Side-chain preferences of a minibinder against a redoxin domain-containing protein

An aromatic phenylalanine, set in a helix among tyrosine-bearing loops and charged side chains, marks this site on a redoxin domain-containing protein from Anoplura, the sucking lice. All structures and binding effects described here came from computation, and none was measured.

The target sequence, possibly one domain of the protein, was: MFASPEASKASDVSSDDLEGGILYNYEGEYTPDEDVFNDTKRSKSISVGDYLPYGPRMYYETGDNVVRMKDIGEKHRIIVVGVIGSFTPDCWNRHLYLVLDKIRYFEEREVDYICCISTNDPFTQKAWGAHLGCEDTVLMWSDPTKRFTKAIGMDIVVPWLDNNVRSKRFVLMADDMQITKLIVAPQDDMHYTWECEHLMEYEEVEEEEIENQWI

The starting binder, 68 residues long, was: MALSEEEAEEFRESINKALAKLRERGIEITLEVFEDVAMELLAPYNLSPEEFEEVLREFSERWQASQQ

A model of the two together, with the target as the first chain:
């Protein structure tokens, strides 16, 4: 159960500095809103061997702290976990937790970063990471515009969230931006449980299938 | 060339469209702004790290030259 947070009353910004009365302000820097980018997007499901998109803006902790997949993925081995949403059913116990339960295995395999992405706002995603106690281990990133999620074809309409567009549950591993393992929860089973052994077993099966097929 | 001729034209057109919208908002298009836009619009293309760098550099240089 959440304890009620104590809010700081300190503010470095006066109301006169915020023309228009908005506490956070997109107008001081360029901001890709839906009008700038929305009619050029293509949705494509990624697969093993594909490269993650480099540049879609996501957010960490606040709406002012911009991050991109290239920031952690270039020259690194990473795990990316997509969830339906912060605090949503089964995204912890059947999904993100299973990666963390095997953290020593991944550390031994030289995984540099574990990133969990939702389409919630960054404040909610951060609060979820704090609630789970995983902020020291997992980068809790936010894709509120859904542009990263759509760029990799992981967007899904969620009927029980009033047809909100969210991320499918998925886990992938990438080396230097190139996807080496990918598991996506079946779309017709929102309670699907996967295990870290699927990442390990998937690697073995993938190698046998490659030998029997053209690359 | 990492992008096909058709892909390069599509990319260029999307850049121009995005930059025009930013100018309407009073945003000065610096190289940093250009590259942020270009990186976002490269998302649909399946590029290796070397290809990504090549395309970004090529289009940044062309844009800079056009500002002379």
């Amino acid at each position: 159960m959440f304890a009620s947070p104590e809010a700081s009353k300190a503010s470095d910004v006066s109301s006169d500095d915020l023309e228009g009365g908005i506490l956070y302000n997109y107008e001081g820097e360029y901001t890709p809103d839906e009008d700038v980018f929305n009619d050029t997007k293509r949705s494509k499901s990624i697969s093993v061997g594909d490269y993650l998109p480099y540049g879609p803006r996501m957010y960490y902790e606040t709406g002012d702290n911009v991050v991109r997949m290239k920031d952690i993925g270039e020259k690194h081995r990473i795990i990316v976990v997509g969830v339906i949403g912060s605090f949503t059913p089964d995204c912890w116990n059947r999904h993100l937790y299973l990666v963390l339960d095997k953290i020593r295995y991944f550390e031994e395999r030289e995984v540099d970063y574990i990133c969990c992405i939702s389409t919630n706002d960054p404040f909610t995603q951060k609060a979820w990471g704090a609630h789970l106690g995983c902020e020291d281990t997992v980068l809790m990133w936010s894709d509120p515009t859904k542009r990263f999620t759509k760029a990799i074809g992981m967007d899904i309409v969620v009927p029980w969230l009033d047809n909100n567009v969210r991320s499918k549950r998925f886990v992938l591993m990438a080396d230097d931006m190139q996807i080496t393992k990918l598991i996506v929860a079946p779309q017709d089973d929102m309670h699907y449980t996967w295990e870290c052994e699927h990442l390990m077993e998937y690697e073995e099966v993938e190698e046998e299938e490659i030998e029997n097929q053209w690359i | 060339m990492a992008l096909s001729e058709e892909e390069a034209e599509e990319f260029r057109e999307s850049i121009n469209k995005a930059l025009a919208k930013l100018r309407e908002r009073g945003i000065e298009i610096t190289l940093e702004v250009f590259e942020d836009v270009a990186m976002e619009l490269l998302a649909p293309y399946n590029l290796s790290p070397e290809e990504f760098e090549e395309v970004l550099r090529e289009f940044s240089e062309r844009w800079q030259a056009s500002q002379q």

At the start, the binder's second helix lay against the target's F37, P56 and R68. Its first helix reached the target's Y30 and V36, while a loop and the third helix met the target's D50, Y51 and Y54. Each step altered the best design so far, and its swaps were discarded unless described as kept.

With V to Y at position 33 and D to Q at position 36, the complex was predicted to be less stable. Binder position 33 only grazed the target's Y30 with either side chain. The binder's D36 had formed a salt bridge with the target's R68, whereas glutamine hydrogen-bonded to R57. Losing a charge pair may have outweighed the new salt bridges elsewhere.

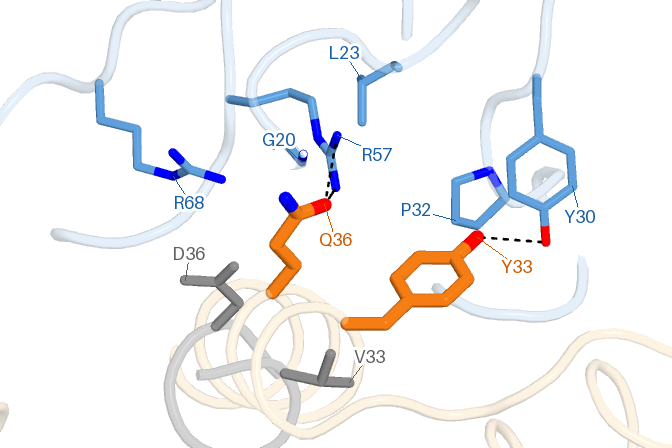
D to Q at 36 and V to Y at 33 near the target's Y30, R57 and R68, with old side chains gray, new ones orange and target residues blue. Here and below, any dashes link polar atoms that lie close in one sampled model; the text counts only contacts that most of the models share.

The model suggested that E to I at position 40 and L to E at position 41 lowered affinity. The binder's E40 had paired with the target's R147 and hydrogen-bonded to the R57 backbone; isoleucine offered only packing, against F37 and R57. Binder position 41 left the target's F37 to hydrogen-bond with N38, apparently too little compensation.

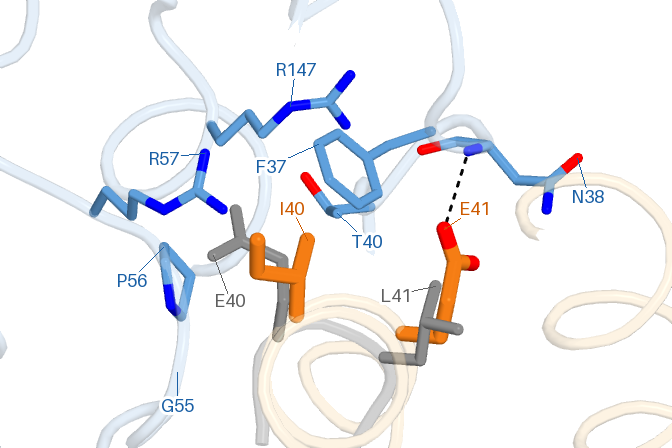
E to I at 40 and L to E at 41 near the target's F37, N38 and R147.

The variant carrying D to I at position 36 and P to H at position 49 was expected to associate far less readily. Isoleucine rested on the target's Y30 and P32, giving up the R68 salt bridge. Histidine moved from the target's Y51 to Y54 and E74, and the binder's L47 lost its backbone hydrogen bond to Y54. Either loss could have mattered.

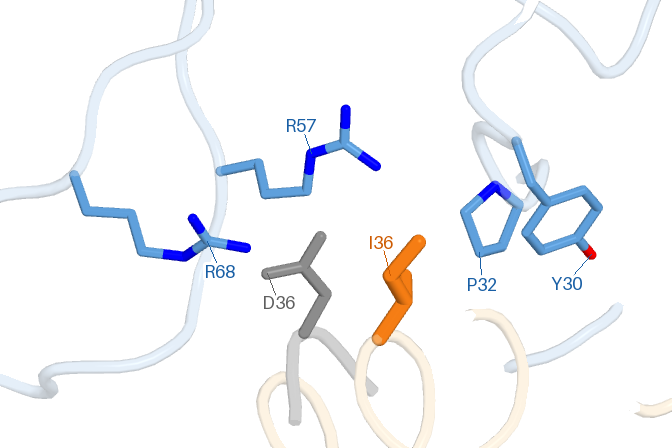
D to I at 36 near the target's Y30, P32 and R68.

For V to Q at position 33, M to L at 39, E to D at 40 and F to R at 52, the model expected binding to fall sharply. No reliable placement emerged. The shorter aspartate may not have reached the target's R147, and arginine would have faced the target's like-charged K70, where phenylalanine had packed.

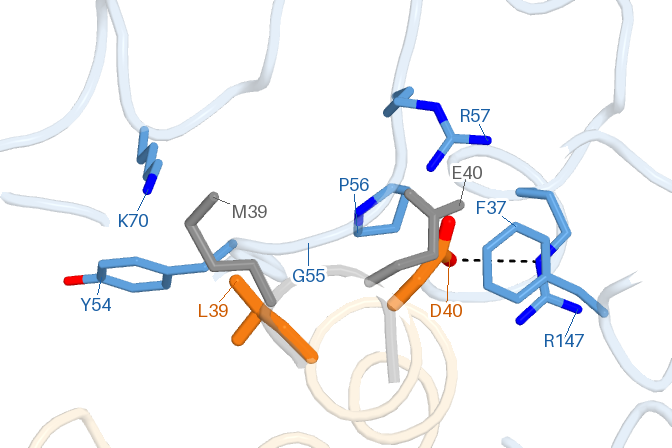
E to D at 40 and M to L at 39 near the target's K70 and R147.

Once the binder acquired L to W at position 22, D to Y at 36, L to I at 47 and S to Y at 48, the computed complex was much less stable. Its geometry was uncertain. Bulky rings might have crowded the target's Y30 and Y51, previously met by leucine and serine, and the acid facing R68 was gone.

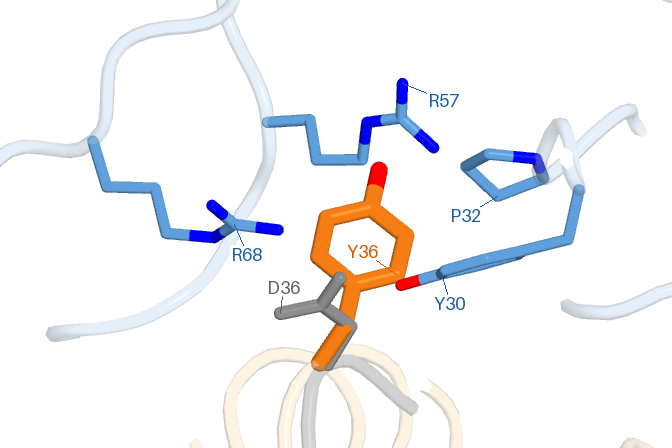
D to Y at 36, laid onto the earlier pose, near the target's R57 and R68.

According to the model, M to K at position 39, N to F at 46, L to V at 47 and F to Q at 52 left affinity far lower. Lysine withdrew from the target's R68 and K70 to G55, plausibly through charge repulsion. Phenylalanine packed broadly around the target's I46 but lost asparagine's hydrogen bond to D50. Valine lost the backbone bond to the target's Y54, although glutamine made another.

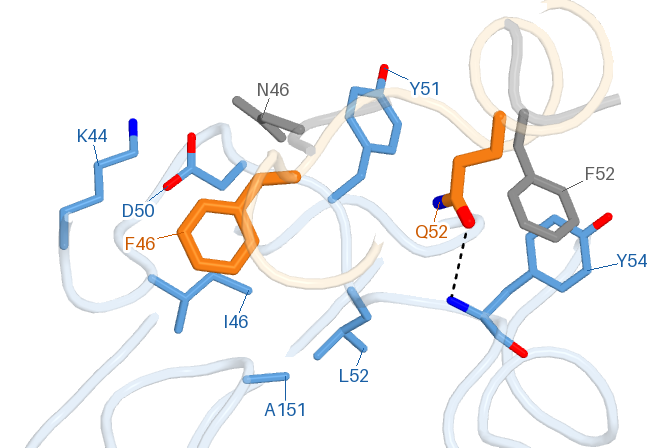
N to F at 46 and F to Q at 52 near the target's I46, D50 and Y54.

A binder with E to Y at position 10 and R to H at position 25 was predicted to associate more readily. Tyrosine merely brushed the target's D39, where glutamate had made no lasting contact. Histidine exchanged a salt bridge with the target's D33 for packing on Y30, a natural partner for a ring. The binder also shifted, gaining backbone hydrogen bonds to the target's R42 and Y54, so the cause was not isolated. Both swaps were kept.

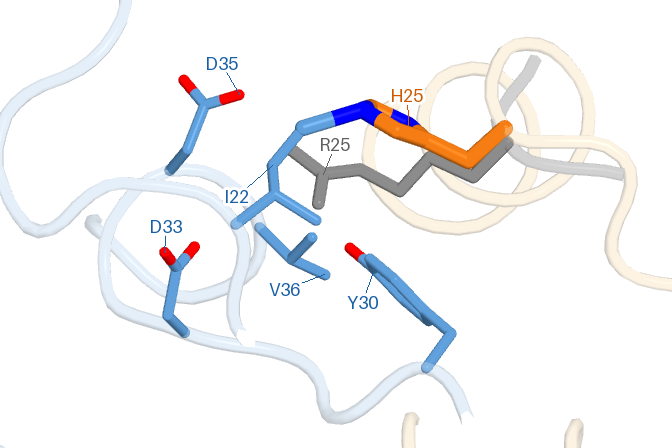
R to H at 25 near the target's Y30 and D33.

For L to I at position 22, Y to F at 45, S to L at 48 and F to L at 52, predicted binding dropped steeply. The binder could not be placed with confidence. The old residues had engaged the target's Y30, R42, Y51 and Y54, so even fairly conservative swaps may have disturbed the fit at several points.

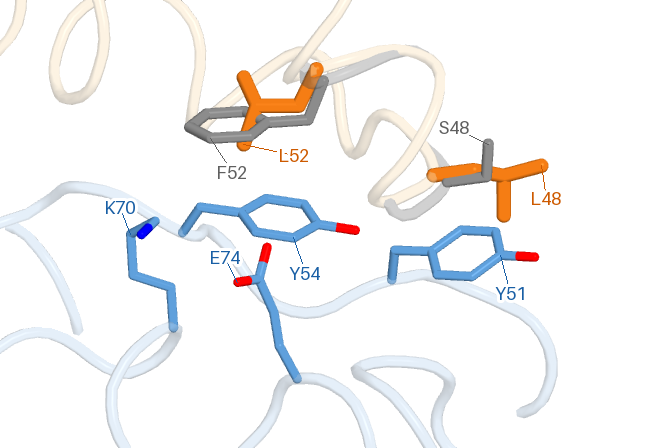
F to L at 52 and S to L at 48, laid onto the earlier pose, near the target's Y51 and Y54.

Given S to G at position 14, Y to A at 45, N to H at 46 and L to F at 47, the complex was expected to be far less stable. No dependable arrangement was found. Glycine may have loosened the first helix, and the other swaps altered the stretch that had hydrogen-bonded to the target's R42, D50, Y51 and Y54.

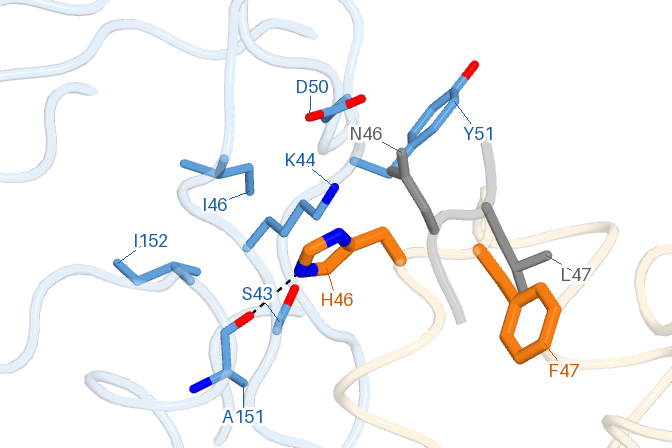
N to H at 46 and L to F at 47 near the target's D50 and Y51.

The model indicated that I to L at position 27 and M to H at position 39 greatly reduced affinity. Leucine lost isoleucine's contact with the target's Y30. Histidine retained methionine's packing on the target's R68 and K70 and added a hydrogen bond to K70, but the binder's L47 and S48 both released Y54. The local gain perhaps came at the loop's expense.

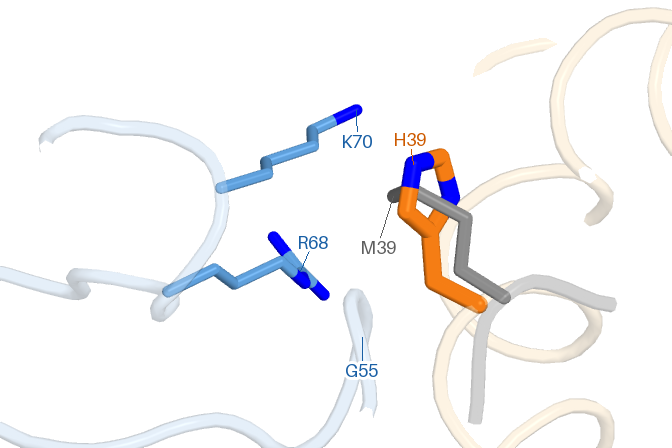
M to H at 39 near the target's G55, R68 and K70.

The variant with P to Y at position 44 and Y to D at position 45 was computed to associate much less readily. The old residues had touched the target's T40 and R42. The binder now sat differently, with tyrosine on the target's Y105 and aspartate paired with K181, contacts that seemed a poor substitute for the original site.

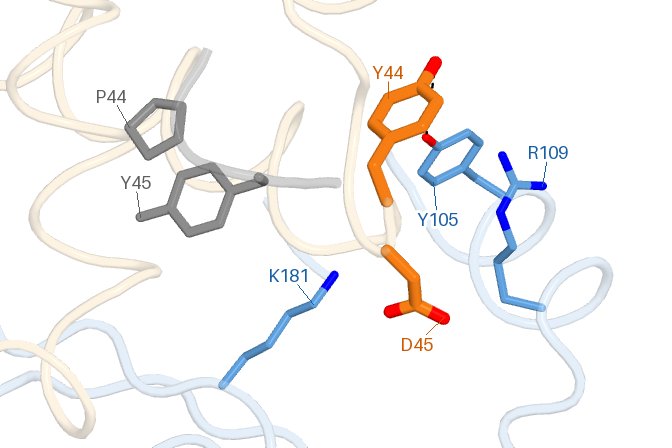
P to Y at 44 and Y to D at 45, with the old binder laid onto the new pose, near the target's Y105 and K181.

For H to Q at position 25, E to R at 40, L to Y at 41 and P to M at 44, the model expected a large fall in binding. It gave no trustworthy complex. Arginine reversed the charge facing the target's R147, a likely penalty, although the residues packed on Y30, F37 and T40 changed too.

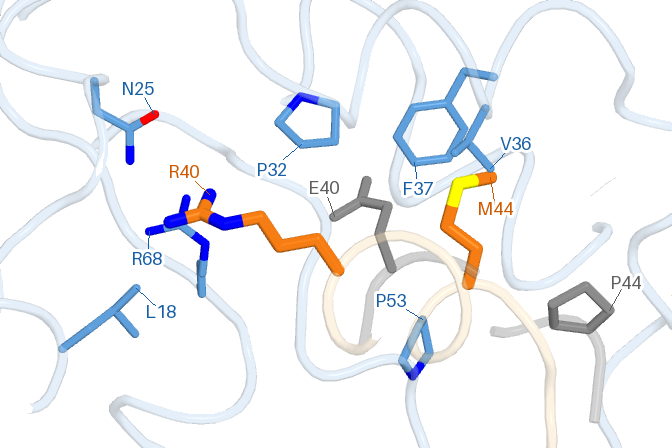
E to R at 40 and P to M at 44 near the target's V36, F37 and P53.

With K to S at position 21 and L to Y at position 47, the modelled complex was far less stable. Its structure remained unresolved. Serine was presumably too short to replace lysine against the target's D35 and V36. Leucine had bonded to the target's Y54 through its backbone, so the contacts did not explain any effect of tyrosine.

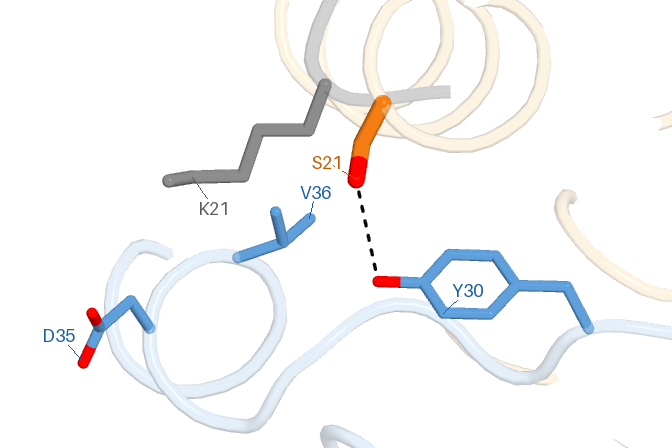
K to S at 21 near the target's D35 and V36.

The model suggested that Y to K at position 10, L to K at 41, A to N at 43 and E to Y at 53 raised affinity. Binder position 10 made no lasting contact. The binder's K41 still lay on the target's F37, while its amine paired with D39 and it hydrogen-bonded to the V36 backbone. Asparagine left alanine's contact with the target's P56, packing on R42 and P53 and hydrogen-bonding to R42 and the T40 and A151 backbones. Tyrosine replaced a like-charge encounter with the target's E74 by packing and a hydrogen bond. The binder shifted and shed some backbone bonds, but better polar pairing plausibly outweighed this. All four swaps were kept.

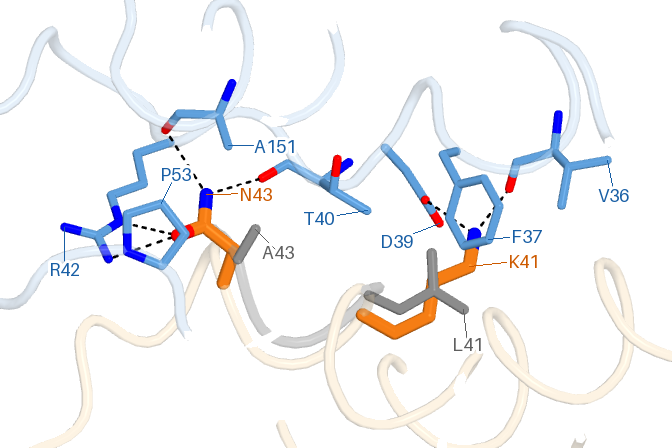
A to N at 43 and L to K at 41 near the target's F37, D39, T40 and R42.

A binder bearing N to A at position 43 and F to Y at position 52 was expected to associate less readily. Both rings packed on the target's Y54. Alanine, however, lost asparagine's side-chain hydrogen bonds, and the binder's N46 let go of the target's R42. This pointed to position 43, though the added hydroxyl was not tested separately.

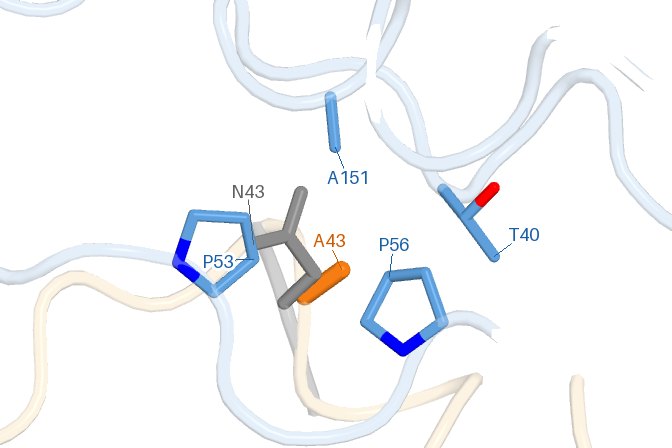
N to A at 43, with the old binder laid onto the new pose, near the target's T40, P56 and A151.

For S to D at position 48 and P to Q at position 49, the model expected binding to fall markedly. Aspartate stayed on the target's Y51, while glutamine left it for Y54 and E74. The binder shifted, its L47 losing the target's Y54 and its M39 losing K70. As with histidine earlier, removing proline may have unsettled the start of the third helix.

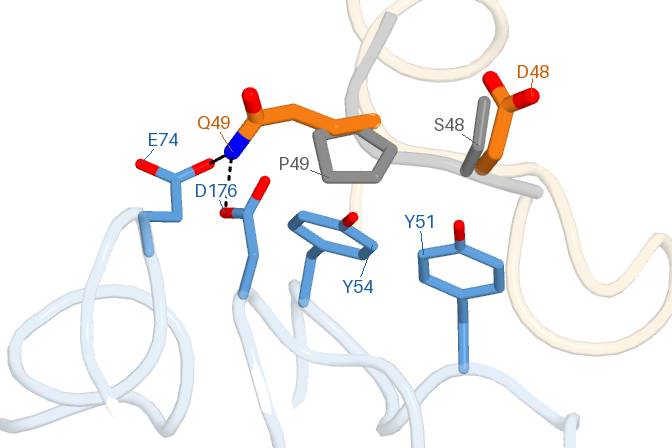
P to Q at 49 and S to D at 48 near the target's Y51, Y54 and E74.

After D to E at position 36, E to R at 40, P to E at 44 and L to N at 47, the predicted complex was much less stable. No convincing placement resulted. The old residues had engaged the target's R57 and R68, R147, T40 and Y54, respectively. Position 36 remained acidic, so charge reversal at 40 was again a likely contributor.

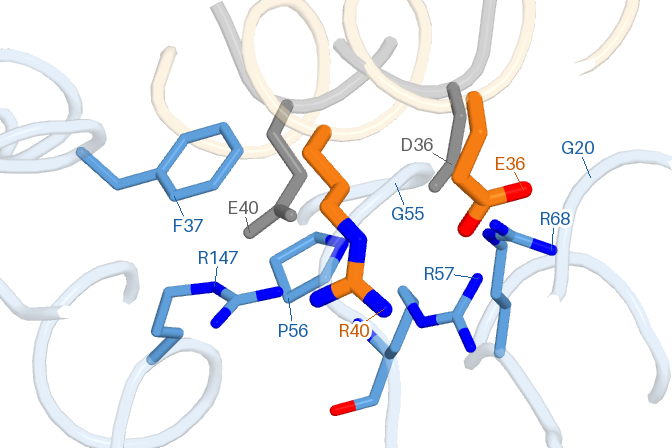
E to R at 40 and D to E at 36, laid onto the earlier pose, near the target's R57, R68 and R147.

The best design overall, whose interface was predicted with confidence, carried E to K at position 10, R to H at 25, L to K at 41, A to N at 43 and E to Y at 53. Its sequence was: MALSEEEAEKFRESINKALAKLREHGIEITLEVFEDVAMEKLNPYNLSPEEFYEVLREFSERWQASQQ

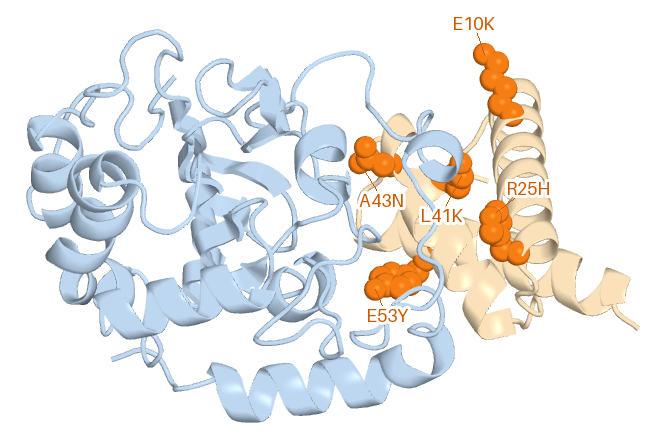
The final complex, with the target pale blue, the binder pale orange and side chains that differ from the start as orange spheres.

Because swaps always came in groups, preferences at single positions remained inferences. The predictions favored a second helix matched to the target's charges: binder D36 against R57 and R68, E40 against R147, and K41 lying across F37 to reach D39. They also favored a flexible, uncharged M39 beside the target's R68 and K70, and small amides at binder positions 43 and 46 to hydrogen-bond around R42 and D50. At the edges, the binder's L22, H25 and I27 packed on the target's Y30, its P49 and F52 packed on Y54, and its Y53 suited the target's E74 where an acid had faced a like charge. The changes to avoid, by these predictions, were removing or reversing the acids at binder positions 36 and 40, replacing the prolines at 44 and 49, and remodelling the loop from 46 to 48.